Researcher: The target is a bacterial DUF6922 domain-containing protein.

Target sequence: MKSKIPENIAPCFWSYNIEDIDLKKDKEMVITRILNYGSPERIKWLYSVYAEDDVKDVVLNPGRGKWFKKVLNFWETMLKIEIPKSKKEKAIFRLDPF

Starting nanobody, numbered sequentially: QVQLVETGGGLVQAGGSLRLSCAASGNTSNILFMGWYRQAPGKQRELVAAIASDILTRYADSVQGRFTISRDNAKNAVYLQMNSLTPEDTAVYFCNALKVKNGALPDSEYYWGQGTQVTVSS

Modeller: Every structure and outcome here comes from prediction rather than measurement.

Researcher: How is predicted binding affected by I55R+L56F+Y59T in the nanobody?

Modeller: Very negatively; the model cannot place the binder reliably. In CDR2, Ile55 originally rests against target Lys44 and Tyr47, Leu56 meets target Tyr47 and Trp75, and Tyr59 only grazes target Lys80. Added charge or bulk may disturb this patch, but the swaps aren't separated.

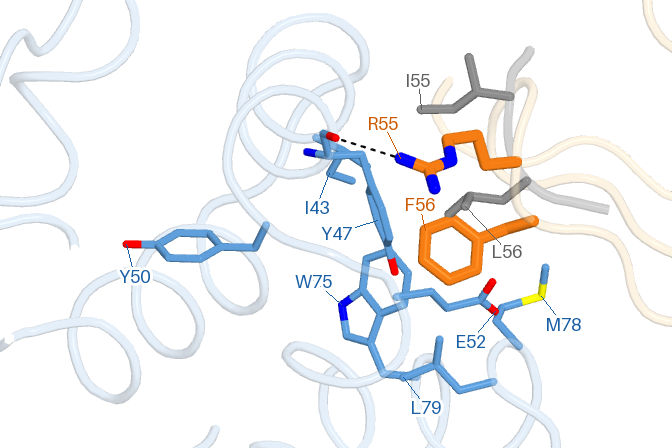
I55R and L56F near target Tyr47 and Trp75, with old side chains gray, new ones orange and target residues blue. Dashes in these pictures mark polar contacts in a single prediction; the description keeps to bonds found in a majority of the models.

Researcher: Weaker or stronger in the model: the binder with I55V+A104G?

Modeller: Neither. The smaller Val55 still reaches target Lys44 and Tyr47, and CDR3 position 104 stays peripheral. The backbone hydrogen bond from binder Leu105 moves from target Gly38 to Asn36. We keep the starting design.

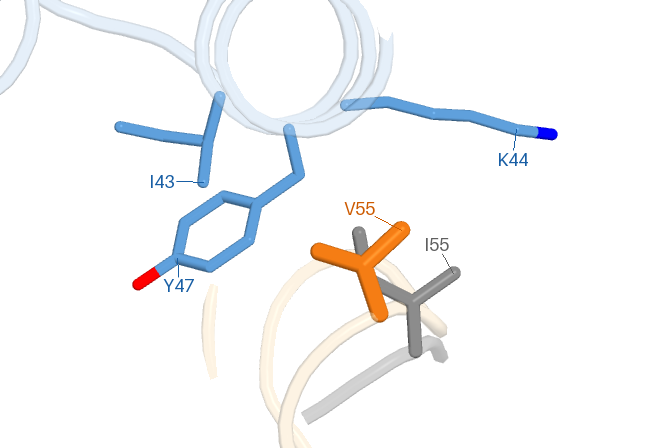
I55V beside target Ile43, Lys44 and Tyr47.

Researcher: Does L56Y+L105V impair predicted binding?

Modeller: Yes, severely, leaving no trustworthy pose. Leu105 normally lies against target Val71, Phe74 and Trp75. Shortening it could leave a hydrophobic gap, while tyrosine could crowd position 56; either might be responsible.

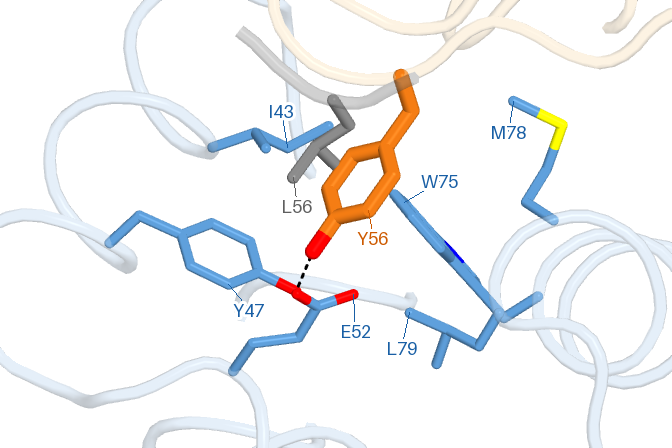
L56Y near target Tyr47, Trp75 and Leu79.

Researcher: Should I expect R58Q+V100M to leave binding intact, or change it?

Modeller: Expect a change for the worse. Arg58 in CDR2 hydrogen-bonds to the target's Thr77 backbone and lies along Met78 and Lys80. Glutamine bonds to the Met78 backbone instead, with less packing. In CDR3, Met100 reaches target Ser39, but Gly103 loses its hydrogen bond to target Arg42.

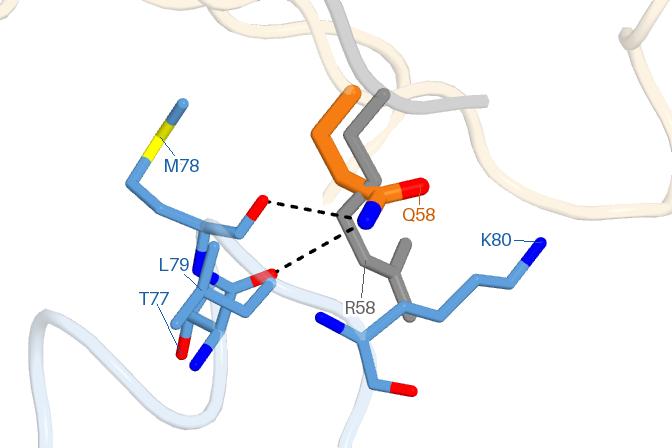
R58Q beside target Thr77, Met78 and Lys80.

Researcher: Predict the direction in which L32F+Y59W shifts affinity.

Modeller: Downward; affinity likely drops. Leu32 in CDR1 sits against target Pro40, Ile43 and Phe74. Phenylalanine keeps these and adds Ser39 and Trp75, while Trp59 stays marginal. The contacts don't explain the decline: touching more needn't mean fitting better.

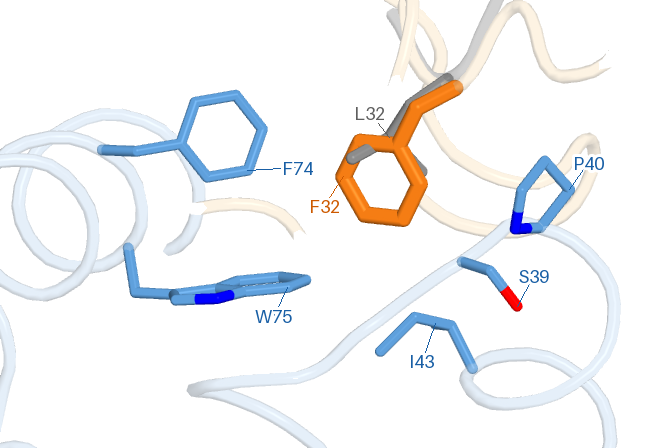
L32F among target Pro40, Ile43, Phe74 and Trp75.

Researcher: How is modelled binding affected by I55R alone?

Modeller: Very negatively, with no dependable pose. This swap is therefore enough to account for the first step's result. It replaces a compact hydrophobe with a long positive side chain beside target Lys44, so repulsion or poor fit is plausible.

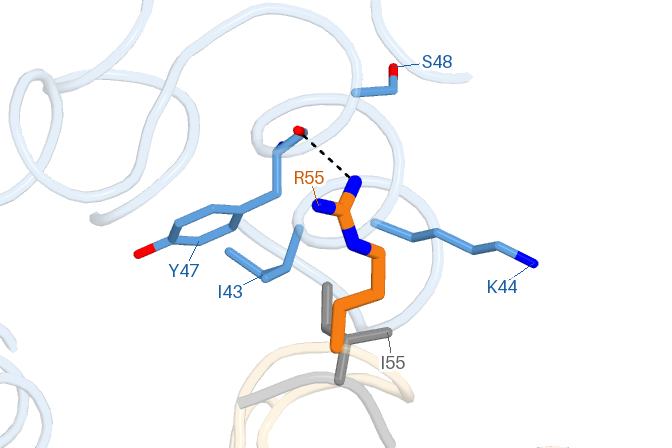
I55R near target Lys44 and Tyr47.

Researcher: Weaker or stronger, as predicted: the binder with L105Y?

Modeller: Neither, although the pose shifts. Tyr105 makes no consistent target contact, giving up leucine's hydrophobic site and backbone bond. Binder Leu32 moves onto target Gly38 and Val71, and binder Ala50 onto Phe74, which may compensate. We retain leucine.

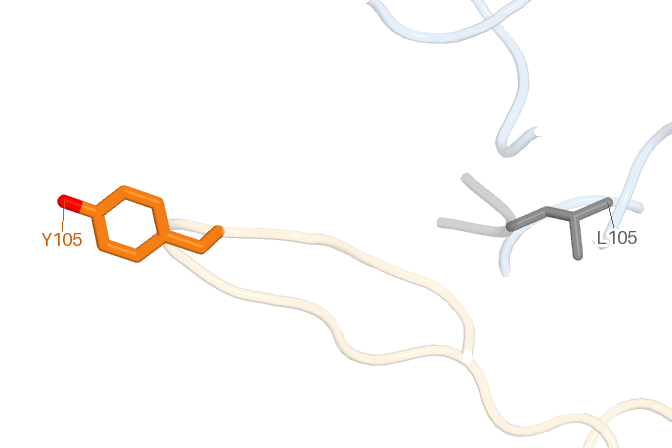
L105Y, with the old binder overlaid on the new pose and no target residue close enough to draw.

Researcher: Does Y59L impair computed binding?

Modeller: No; it is left intact. Both side chains merely brush target Lys80, suggesting that the ring contributes little here. The starting design remains the running best.

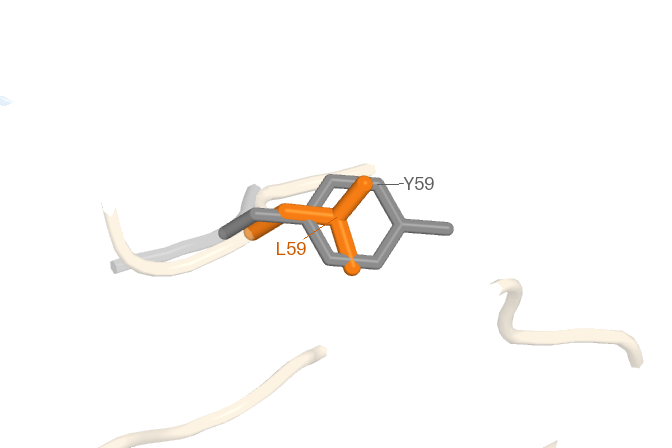
Y59L, with no target residue near enough to show.

Researcher: Should I expect S53T+A104G+D107W to preserve binding, or change it?

Modeller: Expect a change for the better, making this the running best. In CDR3, Asp107 hardly reached target Phe98, whereas tryptophan packs against it, an attractive aromatic pairing. In CDR2, Thr53 keeps target Ile43 and trades Pro40 for Lys44. Gly104 stays peripheral. No swap can be credited individually.

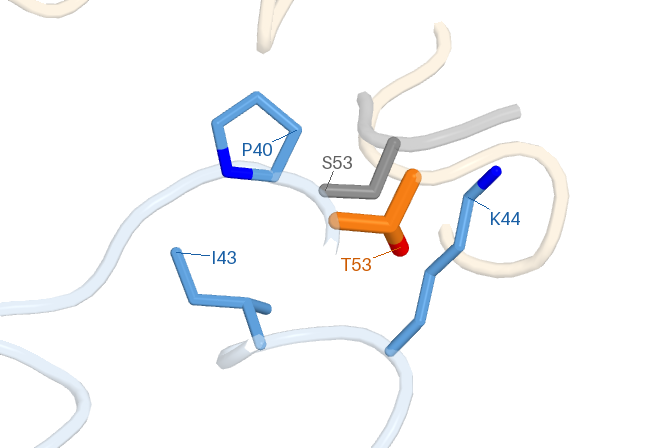
S53T beside target Pro40, Ile43 and Lys44.

Researcher: Predict which way N30E+A52I moves affinity.

Modeller: Upward; affinity likely rises, and both swaps carry forward. Ala52 in CDR2 was only skimming target Met78, while isoleucine engages Phe74, Trp75 and Met78. In CDR1, Glu30 loosens asparagine's contact with target Pro40. Better hydrophobic filling is a plausible reason, though glutamate may contribute.

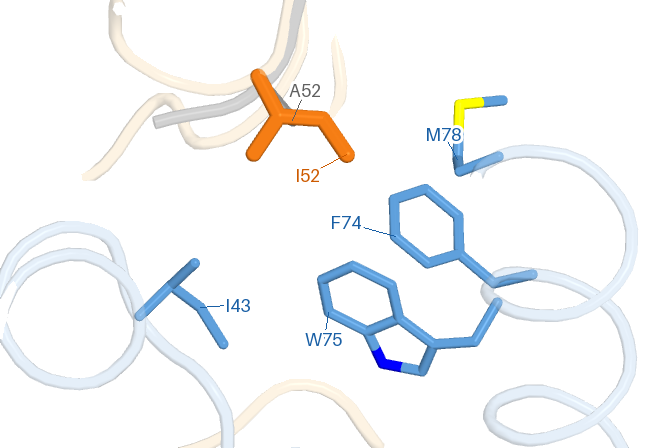
A52I against target Phe74, Trp75 and Met78.

Researcher: How is predicted binding affected by F33E?

Modeller: Positively, giving a new running best. This CDR1 glutamate lies against target Phe74 and Met78, just as phenylalanine did. Binder Leu56 gains target Leu79, and binder Arg58 regains Met78. The contacts don't really explain why an acid suits such nonpolar neighbours.

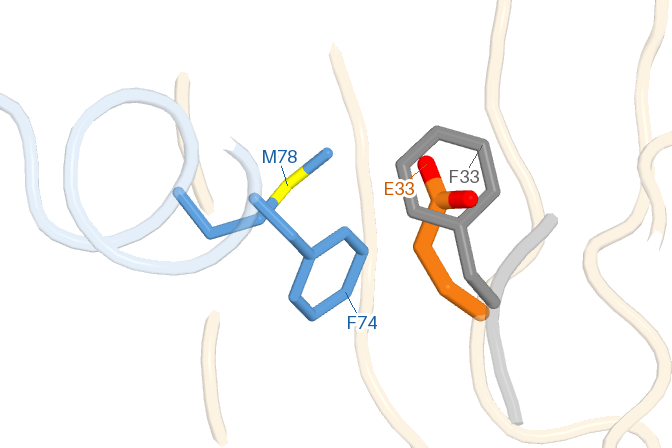
F33E beside target Phe74 and Met78.

Researcher: Weaker or stronger in the model: the binder with R58K+G104Y?

Modeller: Much weaker. Lys58 preserves the bond to target Thr77, and Tyr104 adds packing on target Tyr37, Phe68 and Phe98. However, the salt bridge between framework Asp61 and target Lys80 disappears, as does binder Glu33's contact with target Met78. Those losses may outweigh the gains.

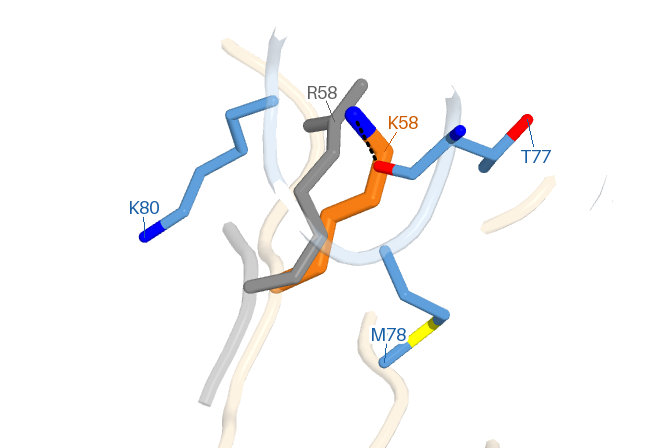
R58K near target Thr77, Met78 and Lys80.

Researcher: Does I55V+R58I+P106L impair predicted binding?

Modeller: Yes. Val55 keeps target Tyr47 and adds Lys44, but Ile58 cannot make arginine's hydrogen bond to target Thr77. Pro106 in CDR3 fits against target Phe68, Val71 and Phe98; of these, leucine retains only Phe68. Proline's rigidity may also help shape the loop.

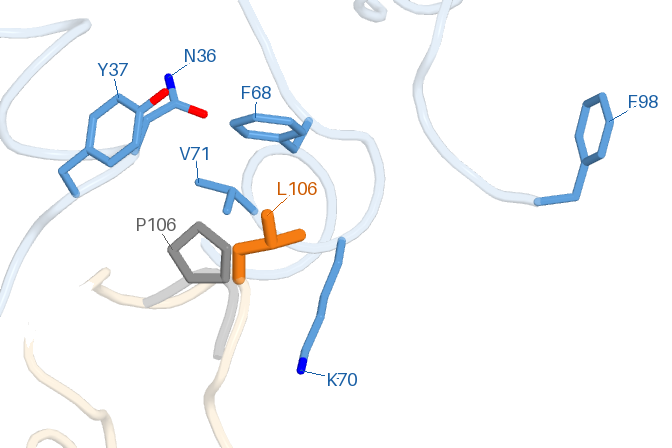
P106L near target Phe68, Val71 and Phe98.

Researcher: Should I expect R58D+G103W+P106V to leave binding intact, or change it?

Modeller: Expect a large change for the worse. Asp58 forms a salt bridge with target Lys80, but binder Asp61 loses its own, and the bond to target Thr77 goes. Trp103 reaches target Pro11 while giving up glycine's backbone bond to Arg42. Val106 misses target Val71. The cost could be shared.

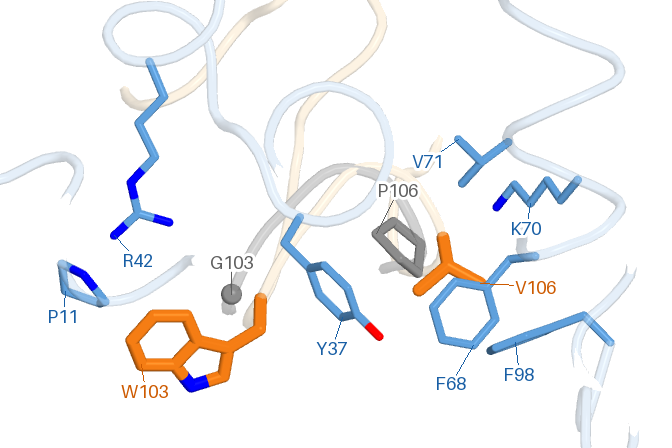
G103W and P106V with target Pro11, Arg42, Phe68 and Phe98.

Researcher: Predict the direction in which I31W+L32F+L105V shifts affinity.

Modeller: Sharply downward, by prediction. Trp31 in CDR1 remains at the edge near target Pro40, and Phe32 again broadens its contacts. Val105 loses the backbone bond to target Gly38 and the packing on Val71, Phe74 and Trp75. That vacated site is a likely contributor.

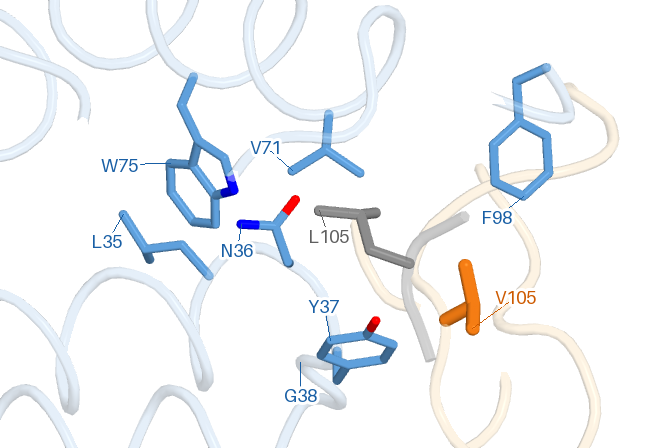
L105V near target Gly38, Val71 and Trp75.

Researcher: How is modelled binding affected by I55V alone?

Modeller: It isn't, really. Valine holds target Tyr47 and picks up Lys44, so either branched hydrophobe seems adequate. The running best keeps isoleucine.

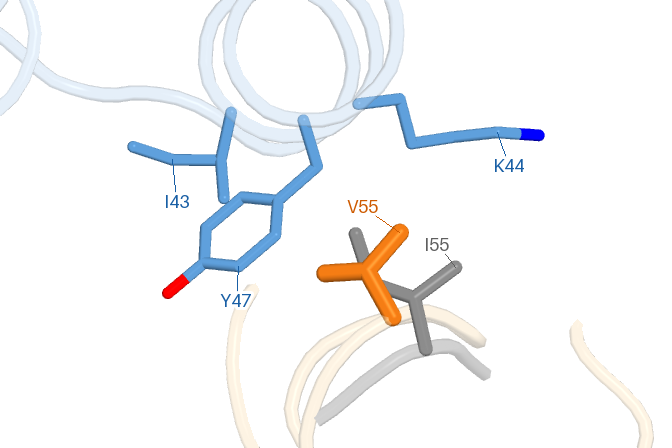
I55V alongside target Ile43, Lys44 and Tyr47.

Researcher: Weaker or stronger, as computed: the binder with E33F+R58H+V100S?

Modeller: Much weaker. Phe33 touches the same target residues as glutamate but undoes an earlier gain. His58 keeps the bond to target Thr77, so that bond alone is no guarantee. Ser100 gives up valine's packing on target Ser39, and binder Gly103 loses target Arg42.

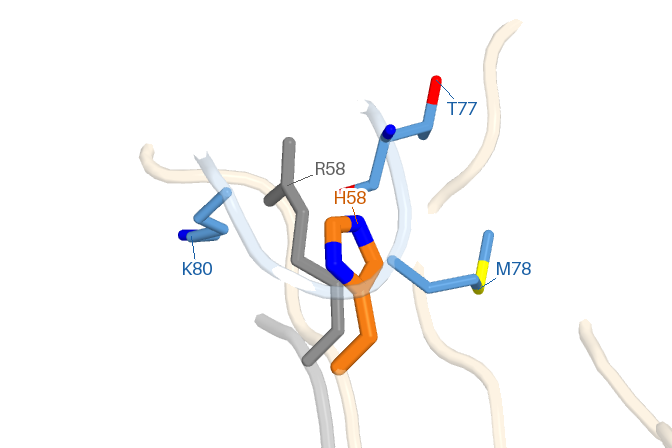
R58H beside target Thr77, Met78 and Lys80.

Researcher: Does A50P+L105R impair predicted binding?

Modeller: Yes, greatly. Pro50 in CDR2 touches target Met78 as alanine did, though it could strain the backbone. Arg105 abandons leucine's site and just grazes target Tyr37, while binder Pro106 loses its bond to target Lys70. A charge probably suits that hydrophobic site poorly, but the swaps aren't separated.

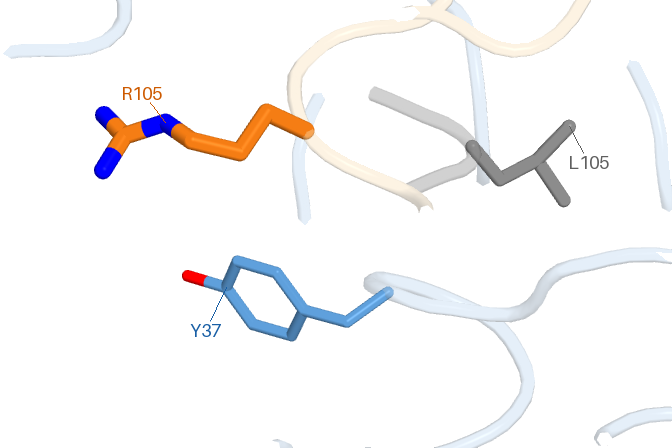
L105R near target Tyr37, with the old binder overlaid on the new pose.

Researcher: Which design comes out best overall?

Modeller: The one carrying N30E+F33E+A52I+S53T+A104G+D107W, predicted to bind far better than the start.

Final sequence: QVQLVETGGGLVQAGGSLRLSCAASGNTSEILEMGWYRQAPGKQRELVAAIITDILTRYADSVQGRFTISRDNAKNAVYLQMNSLTPEDTAVYFCNALKVKNGGLPWSEYYWGQGTQVTVSS

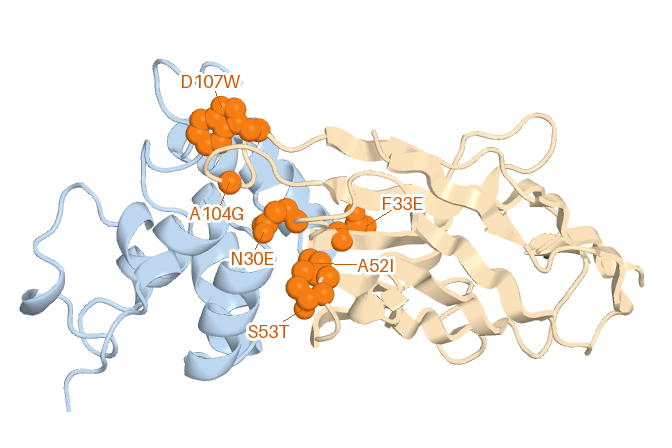
The final complex, with the target pale blue, the binder pale orange and changed side chains as orange spheres.

Researcher: What does this target want from a binder?

Modeller: The predictions favor well-fitted hydrophobes over the target's Phe74, Trp75 and Met78 patch, supplied by binder Leu32, Ile52 and Leu105. Binder Pro106 and Trp107 cover the neighbouring aromatic surface around target Phe98. Position 55 takes isoleucine or valine against target Tyr47, while position 33 unexpectedly prefers glutamate to phenylalanine.

They also favor keeping the polar links from binder to target: Arg58 to Thr77, Asp61 to Lys80, Gly103 to Arg42, and Ser108 to Lys70.

The clearest thing to avoid is arginine at binder position 55. Replacing Arg58 or Pro106, using aromatics at 32 or 56, and putting valine or arginine at 105 all accompanied predicted losses, though only in combinations. Extra contacts seem to offer little when they displace existing ones.